# Tuning a nanobody against Diazepam-binding inhibitor-like 5

The target is Diazepam-binding inhibitor-like 5, from Boreoeutheria: MFLTLHPPAFSAGHHLERAEGPSLSTPMCQVEFEMACAAIKQLKGPVSDQEKLLVYSYYKQATQGDCNIPAPPATDLKAKAKWEAWNENKGMSKMDAMRIYIAKVEELKKNEAG

The starting binder is this nanobody (VHH): QVQLQESGGGLVQAGGSLRLSCTTSGFTVSPAAKSWFRQAPGEEREFVGAIWWLGGSTDYADSVKGRFTISRDNAKNTFYLQMNSLKTEDTAVYYCAALRLSLDFLDSDRIYWGQGTQVTVSS

Predicted structure:
């Protein structure tokens, strides 16, 4: 090790816990969100259509914010269903959507046994 | 595997009412969208209406607005088309359809169709 000693040992204290609140929350949330996006692709158990739609809804709100495109025609069932899901969480902050997405993916991972 | 089955079709006089049912099986939970289409002889299949699972909003073709209502009973895995003030122009085979979305937006979304039920509106 280049430092046989510790780096200039700055405090006998623990550098102290207080600073971690907001910065810990923010960087961990982004990392956890990216891990959740990767994990969702690895799920092997059944995921309900309801849960797929909720995951989609929170993902779109988290990454793109409020739904801001016109509704597609209802005859295009796929496009319209996705638009309706995205629009459902209008007004939710990106950060709140990210937290809910992370929590939902963790729930789905626990339910894979079923 | 996944199956949709319509019921409730039949012969009804103009001005009358009829309720169609679509029972779904092989889904673990409610699909993303539930819809009705119809096809008259010699015509292309046309959209009648849909109910979107998230939020529960509905859309209808202009020709049926105010007369037809889609509803669902998720506990019974069934959704309905209530048809009021029927006209001879409503005579068709009615199909239910359900949309299953793929997880994580892979392009494997699927629309499942029932076999159809005949509705005949006599004058």
């Amino acid at each position: 090790m280049f430092l046989t000693l510790h780096p200039p040992a700055f405090s006998a204290g623990h550098h102290l816990e207080r600073a971690e609140g907001p910065s810990l929350s923010t960087p961990m949330c982004q990392v956890e969100f990216e891990m959740a996006c990767a994990a969702i692709k690895q799920l092997k158990g059944p995921v309900s259509d309801q849960e797929k739609l909720l995951v989609y809804s929170y993902y779109k709100q988290a990454t793109q914010g409020d739904c801001n495109i016109p509704a597609p025609p209802a005859t295009d069932l796929k496009a319209k269903a996705k638009w309706e899901a995205w629009n459902e969480n209008k007004g939710m902050s990106k950060m709140d959507a990210m937290r809910i997405y992370i929590a939902k993916v963790e729930e789905l991972k626990k339910n894979e046994a079923g | 595997q996944v199956q949709l089955q319509e019921s409730g079709g039949g012969l009804v006089q103009a001005g009358g009412s009829l309720r169609l049912s679509c029972t779904t099986s092989g889904f673990t939970v409610s699909p993303a969208a539930k819809s009705w289409f119809r096809q008259a002889p010699g015509e292309e299949r046309e959209f009648v209406g849909a109910i979107w699972w998230l939020g529960g909003s509905t859309d209808y073709a202009d020709s049926v607005k105010g007369r037809f209502t889609i509803s669902r009973d998720n506990a019974k895995n069934t959704f309905y088309l209530q048809m009021n003030s029927l006209k001879t122009e409503d005579t068709a085979v009615y199909y239910c359809a359900a949309l299953r979305l793929s997880l994580d937006f892979l392009d494997s979304d699927r629309i499942y169709w029932g076999q159809g039920t005949q509705v005949t509106v006599s004058s």

Residues are numbered sequentially along each chain, without an antibody numbering scheme. All structures and changes in binding here come from computation, not experiment.

The site spans two mostly helical stretches of the target, P46 to L54 and A74 to E88, where hydrophobic L53 and L77 lie among charged residues such as D49, K52, K80 and E84. The nanobody meets it with all three CDRs and part of its framework. Each step is made from, and compared with, the best design so far, called the reference.

## Step 1: G55T

Binder G55, in CDR2, only grazes target E88. Threonine here is predicted to be harmless but no real help, so the reference stays. T55 hydrogen-bonds to target E84 while binder W53 loses its contact with target L54, and the two changes may cancel.

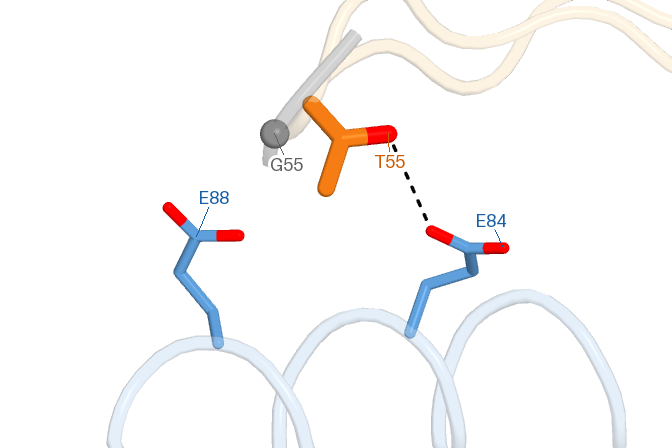
G55T beside target E84 and E88, with the old side chain in gray, the new one in orange and target residues in blue. The close-ups each come from a single predicted structure, whose polar contacts are dashed; some don't hold up in repeat predictions, and the text doesn't count them.

## Step 2: L106D and D107G

Neither of these CDR3 residues has a steady contact with the target. Predicted affinity is about the same, and the pair is dropped. D106 still has no partner, G107 only brushes target K78, and binder A32 picks up target D49. Both positions seem peripheral.

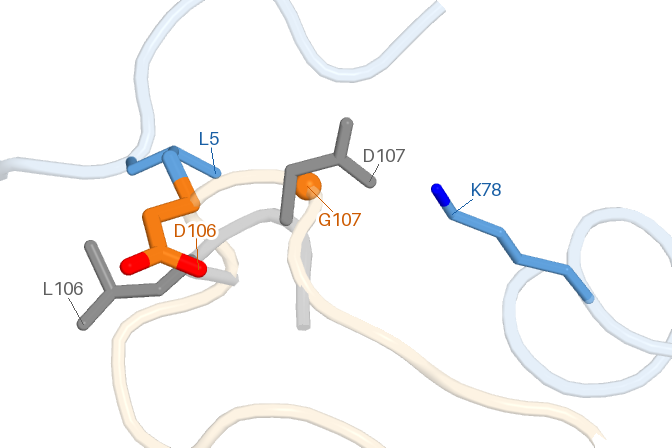
L106D and D107G with target L5 and K78.

## Step 3: S35Y and W53H

Binder S35 in CDR1 rests against target L77, and W53 in CDR2 covers target Q50, L53 and L54. Together the substitutions are predicted to weaken binding and are discarded. No reliable pose emerges. Tyrosine might crowd L77, or histidine might cover the leucines poorly, but the effects cannot be separated.

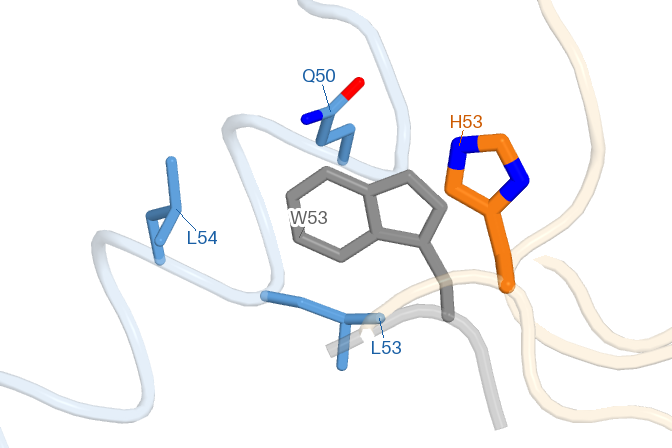
W53H with target Q50, L53 and L54.

## Step 4: S30P and L103R

Binder S30 in CDR1 skims target D49 and Q50, while L103 in CDR3 nestles against target I40, V47 and K52. The pair is expected to reduce affinity, so the starting design remains the reference. The binder cannot be placed with confidence, leaving no contacts to explain the loss.

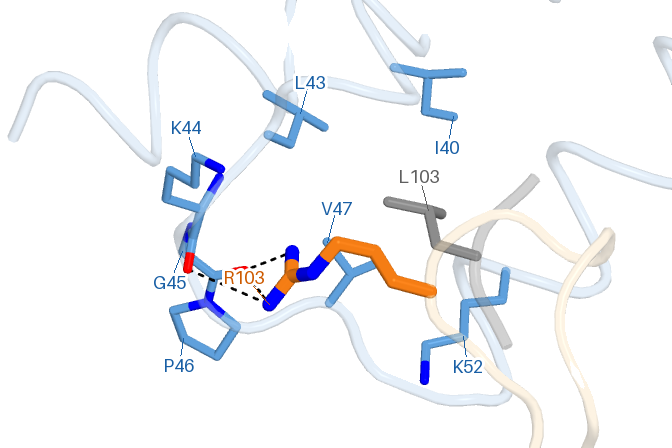
L103R among target residues including I40, V47 and K52.

## Step 5: D107G

Binder D107, which has no stable target partner, now changes alone. Predicted binding is essentially unchanged, and the substitution is not kept. Glycine finds no partner either, suggesting that this charge matters little here.

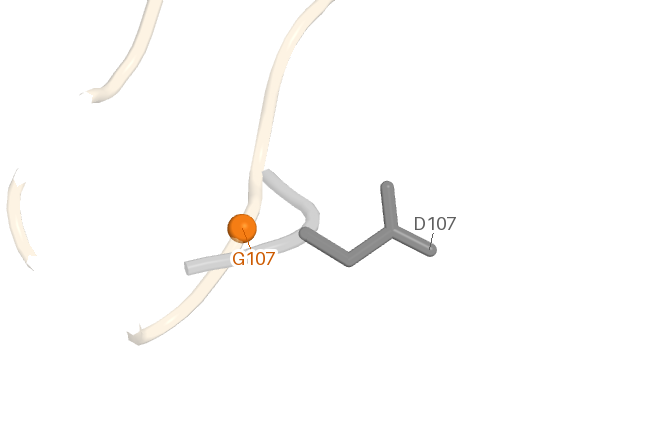
D107G, with no target residue near enough to draw.

## Step 6: I111M

Binder I111, in CDR3, is one of several residues surrounding target L77. Methionine is predicted to be harmful, and isoleucine stays. The resulting pose is too uncertain to read, though a flexible chain may support L77 less well than a compact, branched one.

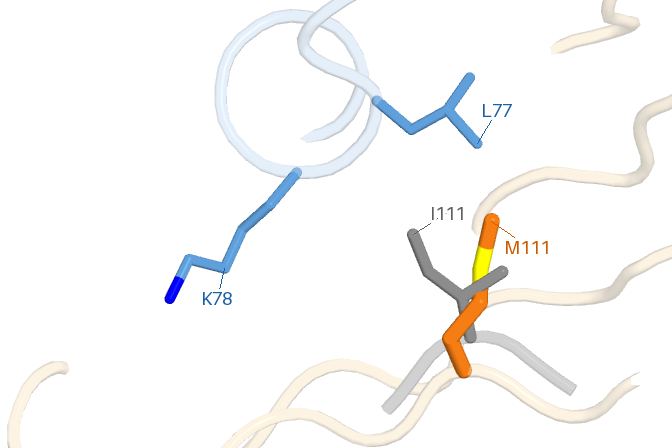
I111M with target L77 and K78.

## Step 7: W53L and L103R

Binder W53 lies over target Q50, L53 and L54, and binder L103 against target I40, V47 and K52. The modelled interface improves, and this design becomes the reference.

The new leucine contacts target D49, Q50 and L53, whereas R103 only grazes target G45, V47 and K52. Binder L101 gains packing with target D49 and K52, binder A32 trades target L53 for D49, and binder L54 loses target E88. A smaller residue at 53 may let the loops settle around D49. Neither substitution is isolated, however, and L103R also appeared in the unfavorable step 4.

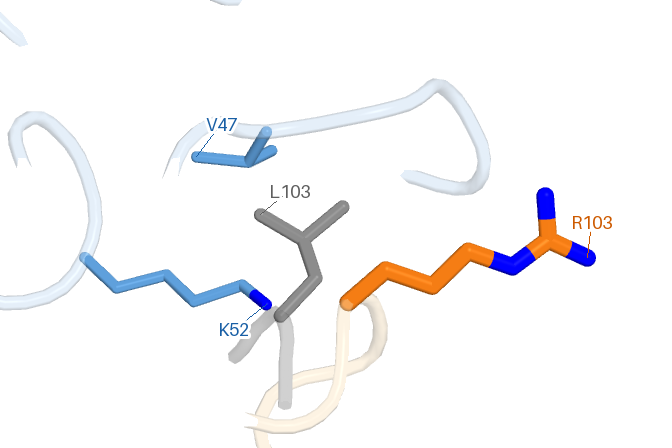
L103R near target V47 and K52, with the old binder laid onto the new pose.

## Step 8: L99Y and R103I

In CDR3, L99 leans on target L77 and K78, and R103 lightly touches target G45, V47 and K52. Predicted affinity is lower, so neither substitution is kept.

Y99 adds target A81, and I103 restores packing with target I40, V47 and K52. Meanwhile binder A32 regains target L53, and binder L101 stops packing against target D49. This partly undoes the rearrangement of step 7, which may outweigh the added contacts.

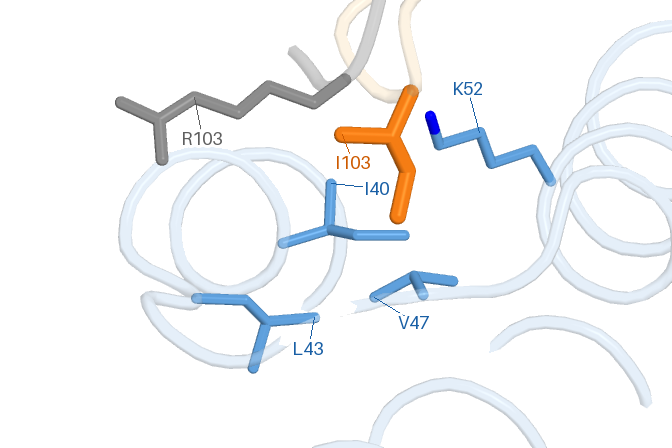
R103I with target I40, L43, V47 and K52, the old binder overlaid on the new pose.

## Step 9: F105R

Binder F105 in CDR3 originally lay against target Y56 and Y59, but in the reference it only brushes target T4, L5 and K52. Arginine is predicted to strengthen binding and is carried forward.

R105 lies against target F2, and binder R103 now settles onto target V47 and K52. Arginine can stack on an aromatic ring while tolerating water, which probably suits this spot better than a poorly buried phenylalanine.

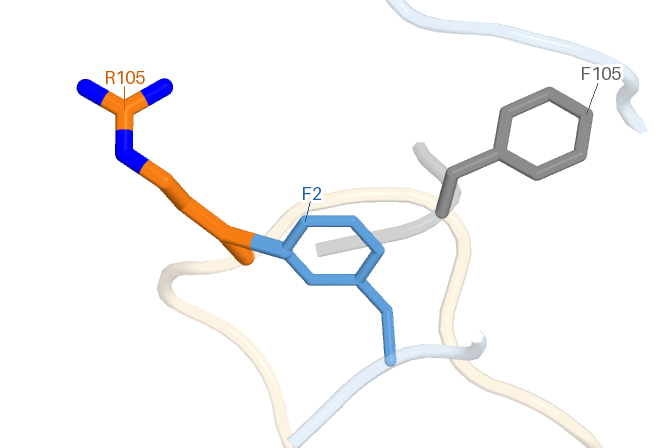
F105R beside target F2, with the old binder superimposed on the new pose.

## Step 10: S30P

Binder S30 makes only glancing contact with target D49. Predicted affinity holds level with proline, so serine stays. P30 touches D49 just as lightly, and binder R100 gains packing there. Proline is thus tolerated in this background, although that does not settle its role in step 4.

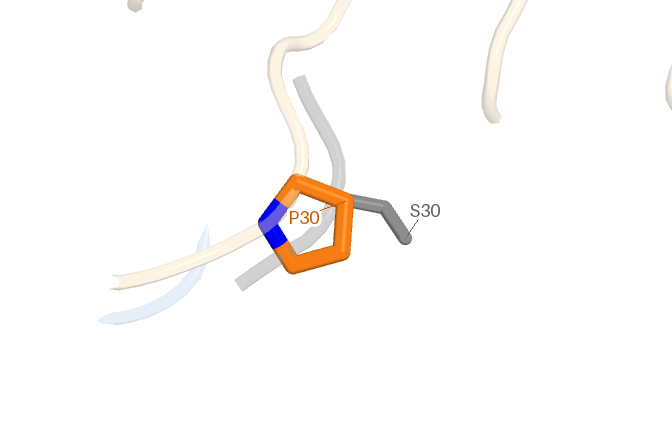
S30P, with no target residue close enough to show.

## Step 11: R103M and D107I

Binder R103 runs along target K44, V47 and K52 and hydrogen-bonds to the backbone of G45, while binder D107 skims target F2. The modelled interface deteriorates, and the reference stands.

M103 contacts target I40, V47 and K52, and I107 has no steady partner. Losing the hydrogen bond or exposing a hydrophobic side chain could each be responsible.

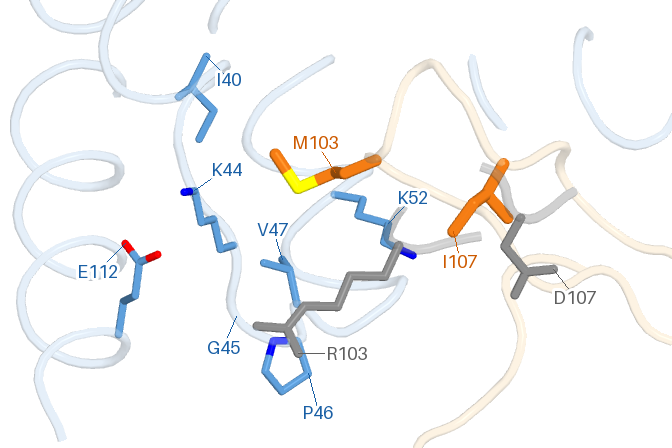
R103M and D107I with target residues including I40, K44, G45, V47 and K52.

## Step 12: L101H

Binder L101 in CDR3 sits against target D49, K52 and L53, and its backbone hydrogen-bonds to D49 and K52. Histidine is expected to reduce affinity sharply and is rejected.

H101 loses both the packing with target L53 and the backbone bond to K52. The polar ring probably cannot reproduce leucine's hydrophobic fit, which may also hold the loop's backbone in place.

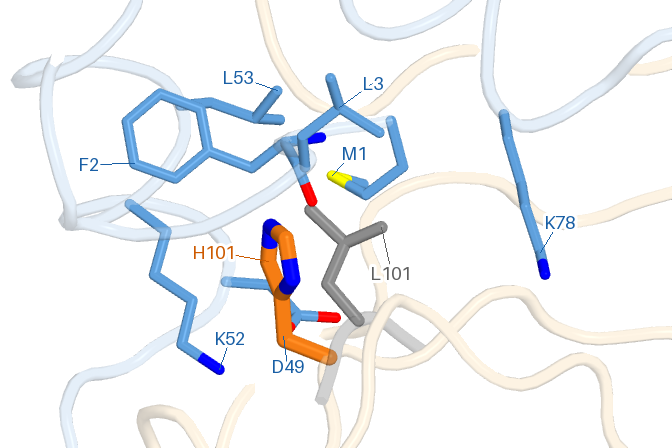
L101H with target residues including D49, K52, L53 and K78.

## Step 13: R103K and R105L

Binder R103 contacts target K44, V47, K52 and the G45 backbone, and R105 rests on target F2. These substitutions are predicted to weaken binding, so both arginines remain.

K103 keeps target K44 and bonds to the L43 backbone, but gives up V47 and K52. L105 moves to target K52 and Y56, with a backbone hydrogen bond to K82. Arginine's broad, flat tip may matter at either position.

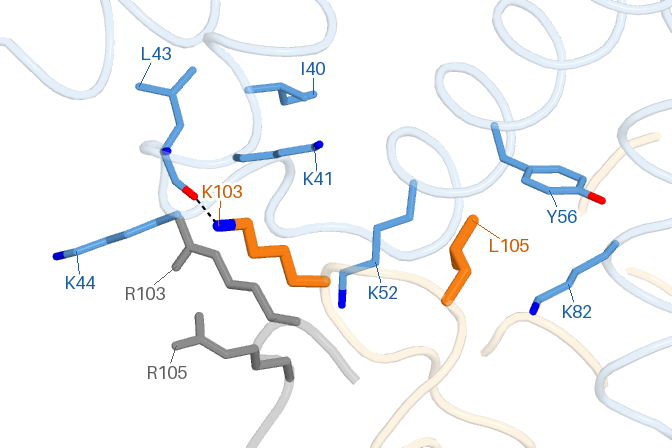
R103K and R105L with target residues including L43, K44, K52, Y56 and K82.

## Step 14: A33V and G55T

Binder A33 in CDR1 has no steady target contact, and G55 just reaches target E88. The pair is expected to enhance affinity, and both substitutions enter the reference.

V33 meets target L77, while T55 hydrogen-bonds to target E84 and lies against E84 and E88. The pose shifts: the backbones of binder S30 and P31 bond to target D49 and Q50, respectively, and binder F37 gains target L77 as S35 loses it. Binder L53 lets go of target D49 and Q50. G55T alone was neutral in step 1, so the gain may come from valine, the combination or the changed background.

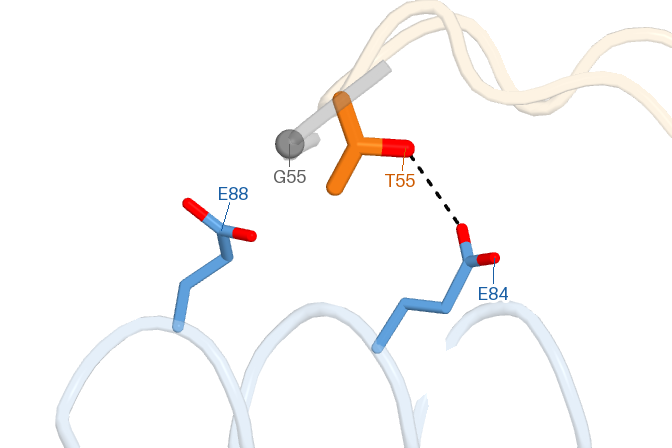
G55T with target E84 and E88.

## Step 15: W52D and D59F

In CDR2, W52 spans target A74, L77, K80, A81 and E84 and hydrogen-bonds to the L77 backbone. Binder D59 touches target A74 and forms a salt bridge with K80. Predicted affinity is far lower, and the pair is discarded.

D52 scarcely reaches target A81 and E84, and F59 contacts target A74, K80 and E84 without a salt bridge. Binder T55 and S57 lose their bonds to E84, and binder F37 loses target L77. The likely costs are an emptied hydrophobic patch, a negative charge near E84 and the broken ion pair, in unknown proportions.

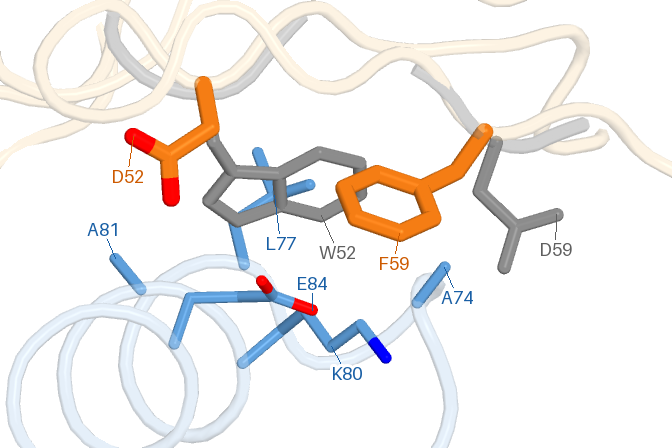
W52D and D59F with target A74, L77, K80, A81 and E84.

## Step 16: S30K and T55R

Binder S30 shares a backbone-to-backbone hydrogen bond with target D49, while T55 bonds to target E84 and contacts E88. The substitutions are predicted to be very harmful and are not kept. With no trustworthy pose, the cause is unclear. The positive charges complement these acids on paper, but the long side chains may not fit.

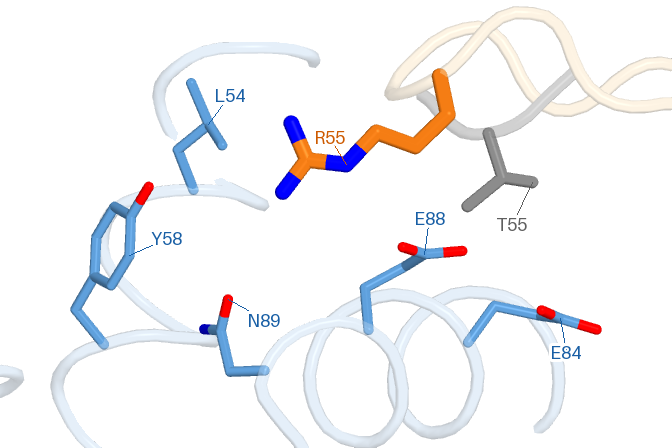
T55R with target L54, Y58, E84, E88 and N89.

## The resulting design and what the predictions favor

The best design is the reference from step 14, carrying A33V, W53L, G55T, L103R and F105R: QVQLQESGGGLVQAGGSLRLSCTTSGFTVSPAVKSWFRQAPGEEREFVGAIWLLTGSTDYADSVKGRFTISRDNAKNTFYLQMNSLKTEDTAVYYCAALRLSRDRLDSDRIYWGQGTQVTVSS

Its predicted binding is far stronger than that of the starting design, and its interface is modelled with confidence.

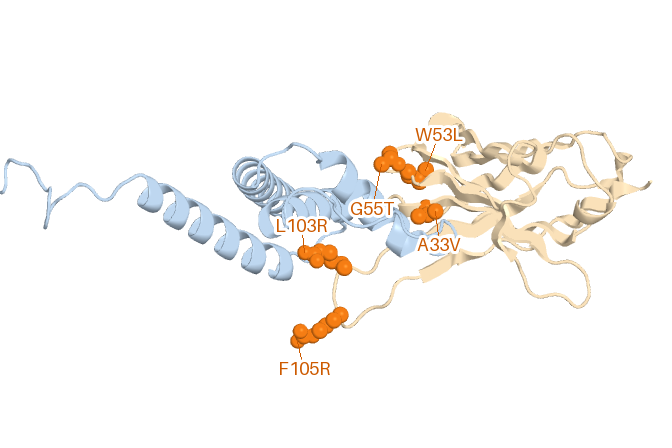
The final complex, with the target in pale blue, the binder in pale orange and side chains that differ from the start as orange spheres.

The predictions favor a hydrophobic enclosure for target L77, built from binder V33, F37, F47, W52 and L99. Beside it, they favor a large aromatic at binder position 52 together with an acid at 59 facing target K80. Small hydroxyl side chains at binder 55 and 57 bond to target E84, and binder D109 pairs with target K78.

On the other stretch, leucines at binder 54 and 101 cover target L53, while target D49 is held by backbone hydrogen bonds from CDR1 and L101 and a salt bridge from binder R100. Arginine is preferred to phenylalanine at binder 105. Leucine at binder 53 and arginine at 103 are supported only in combination with other substitutions.

The predictions argue against histidine at binder 101, methionine at 111, replacing W52 and D59 together, and placing long basic residues at both 30 and 55. Changes at binder 106 and 107 offer little. Extra contacts alone do not ensure higher predicted affinity, especially when they displace existing packing or hydrogen bonds.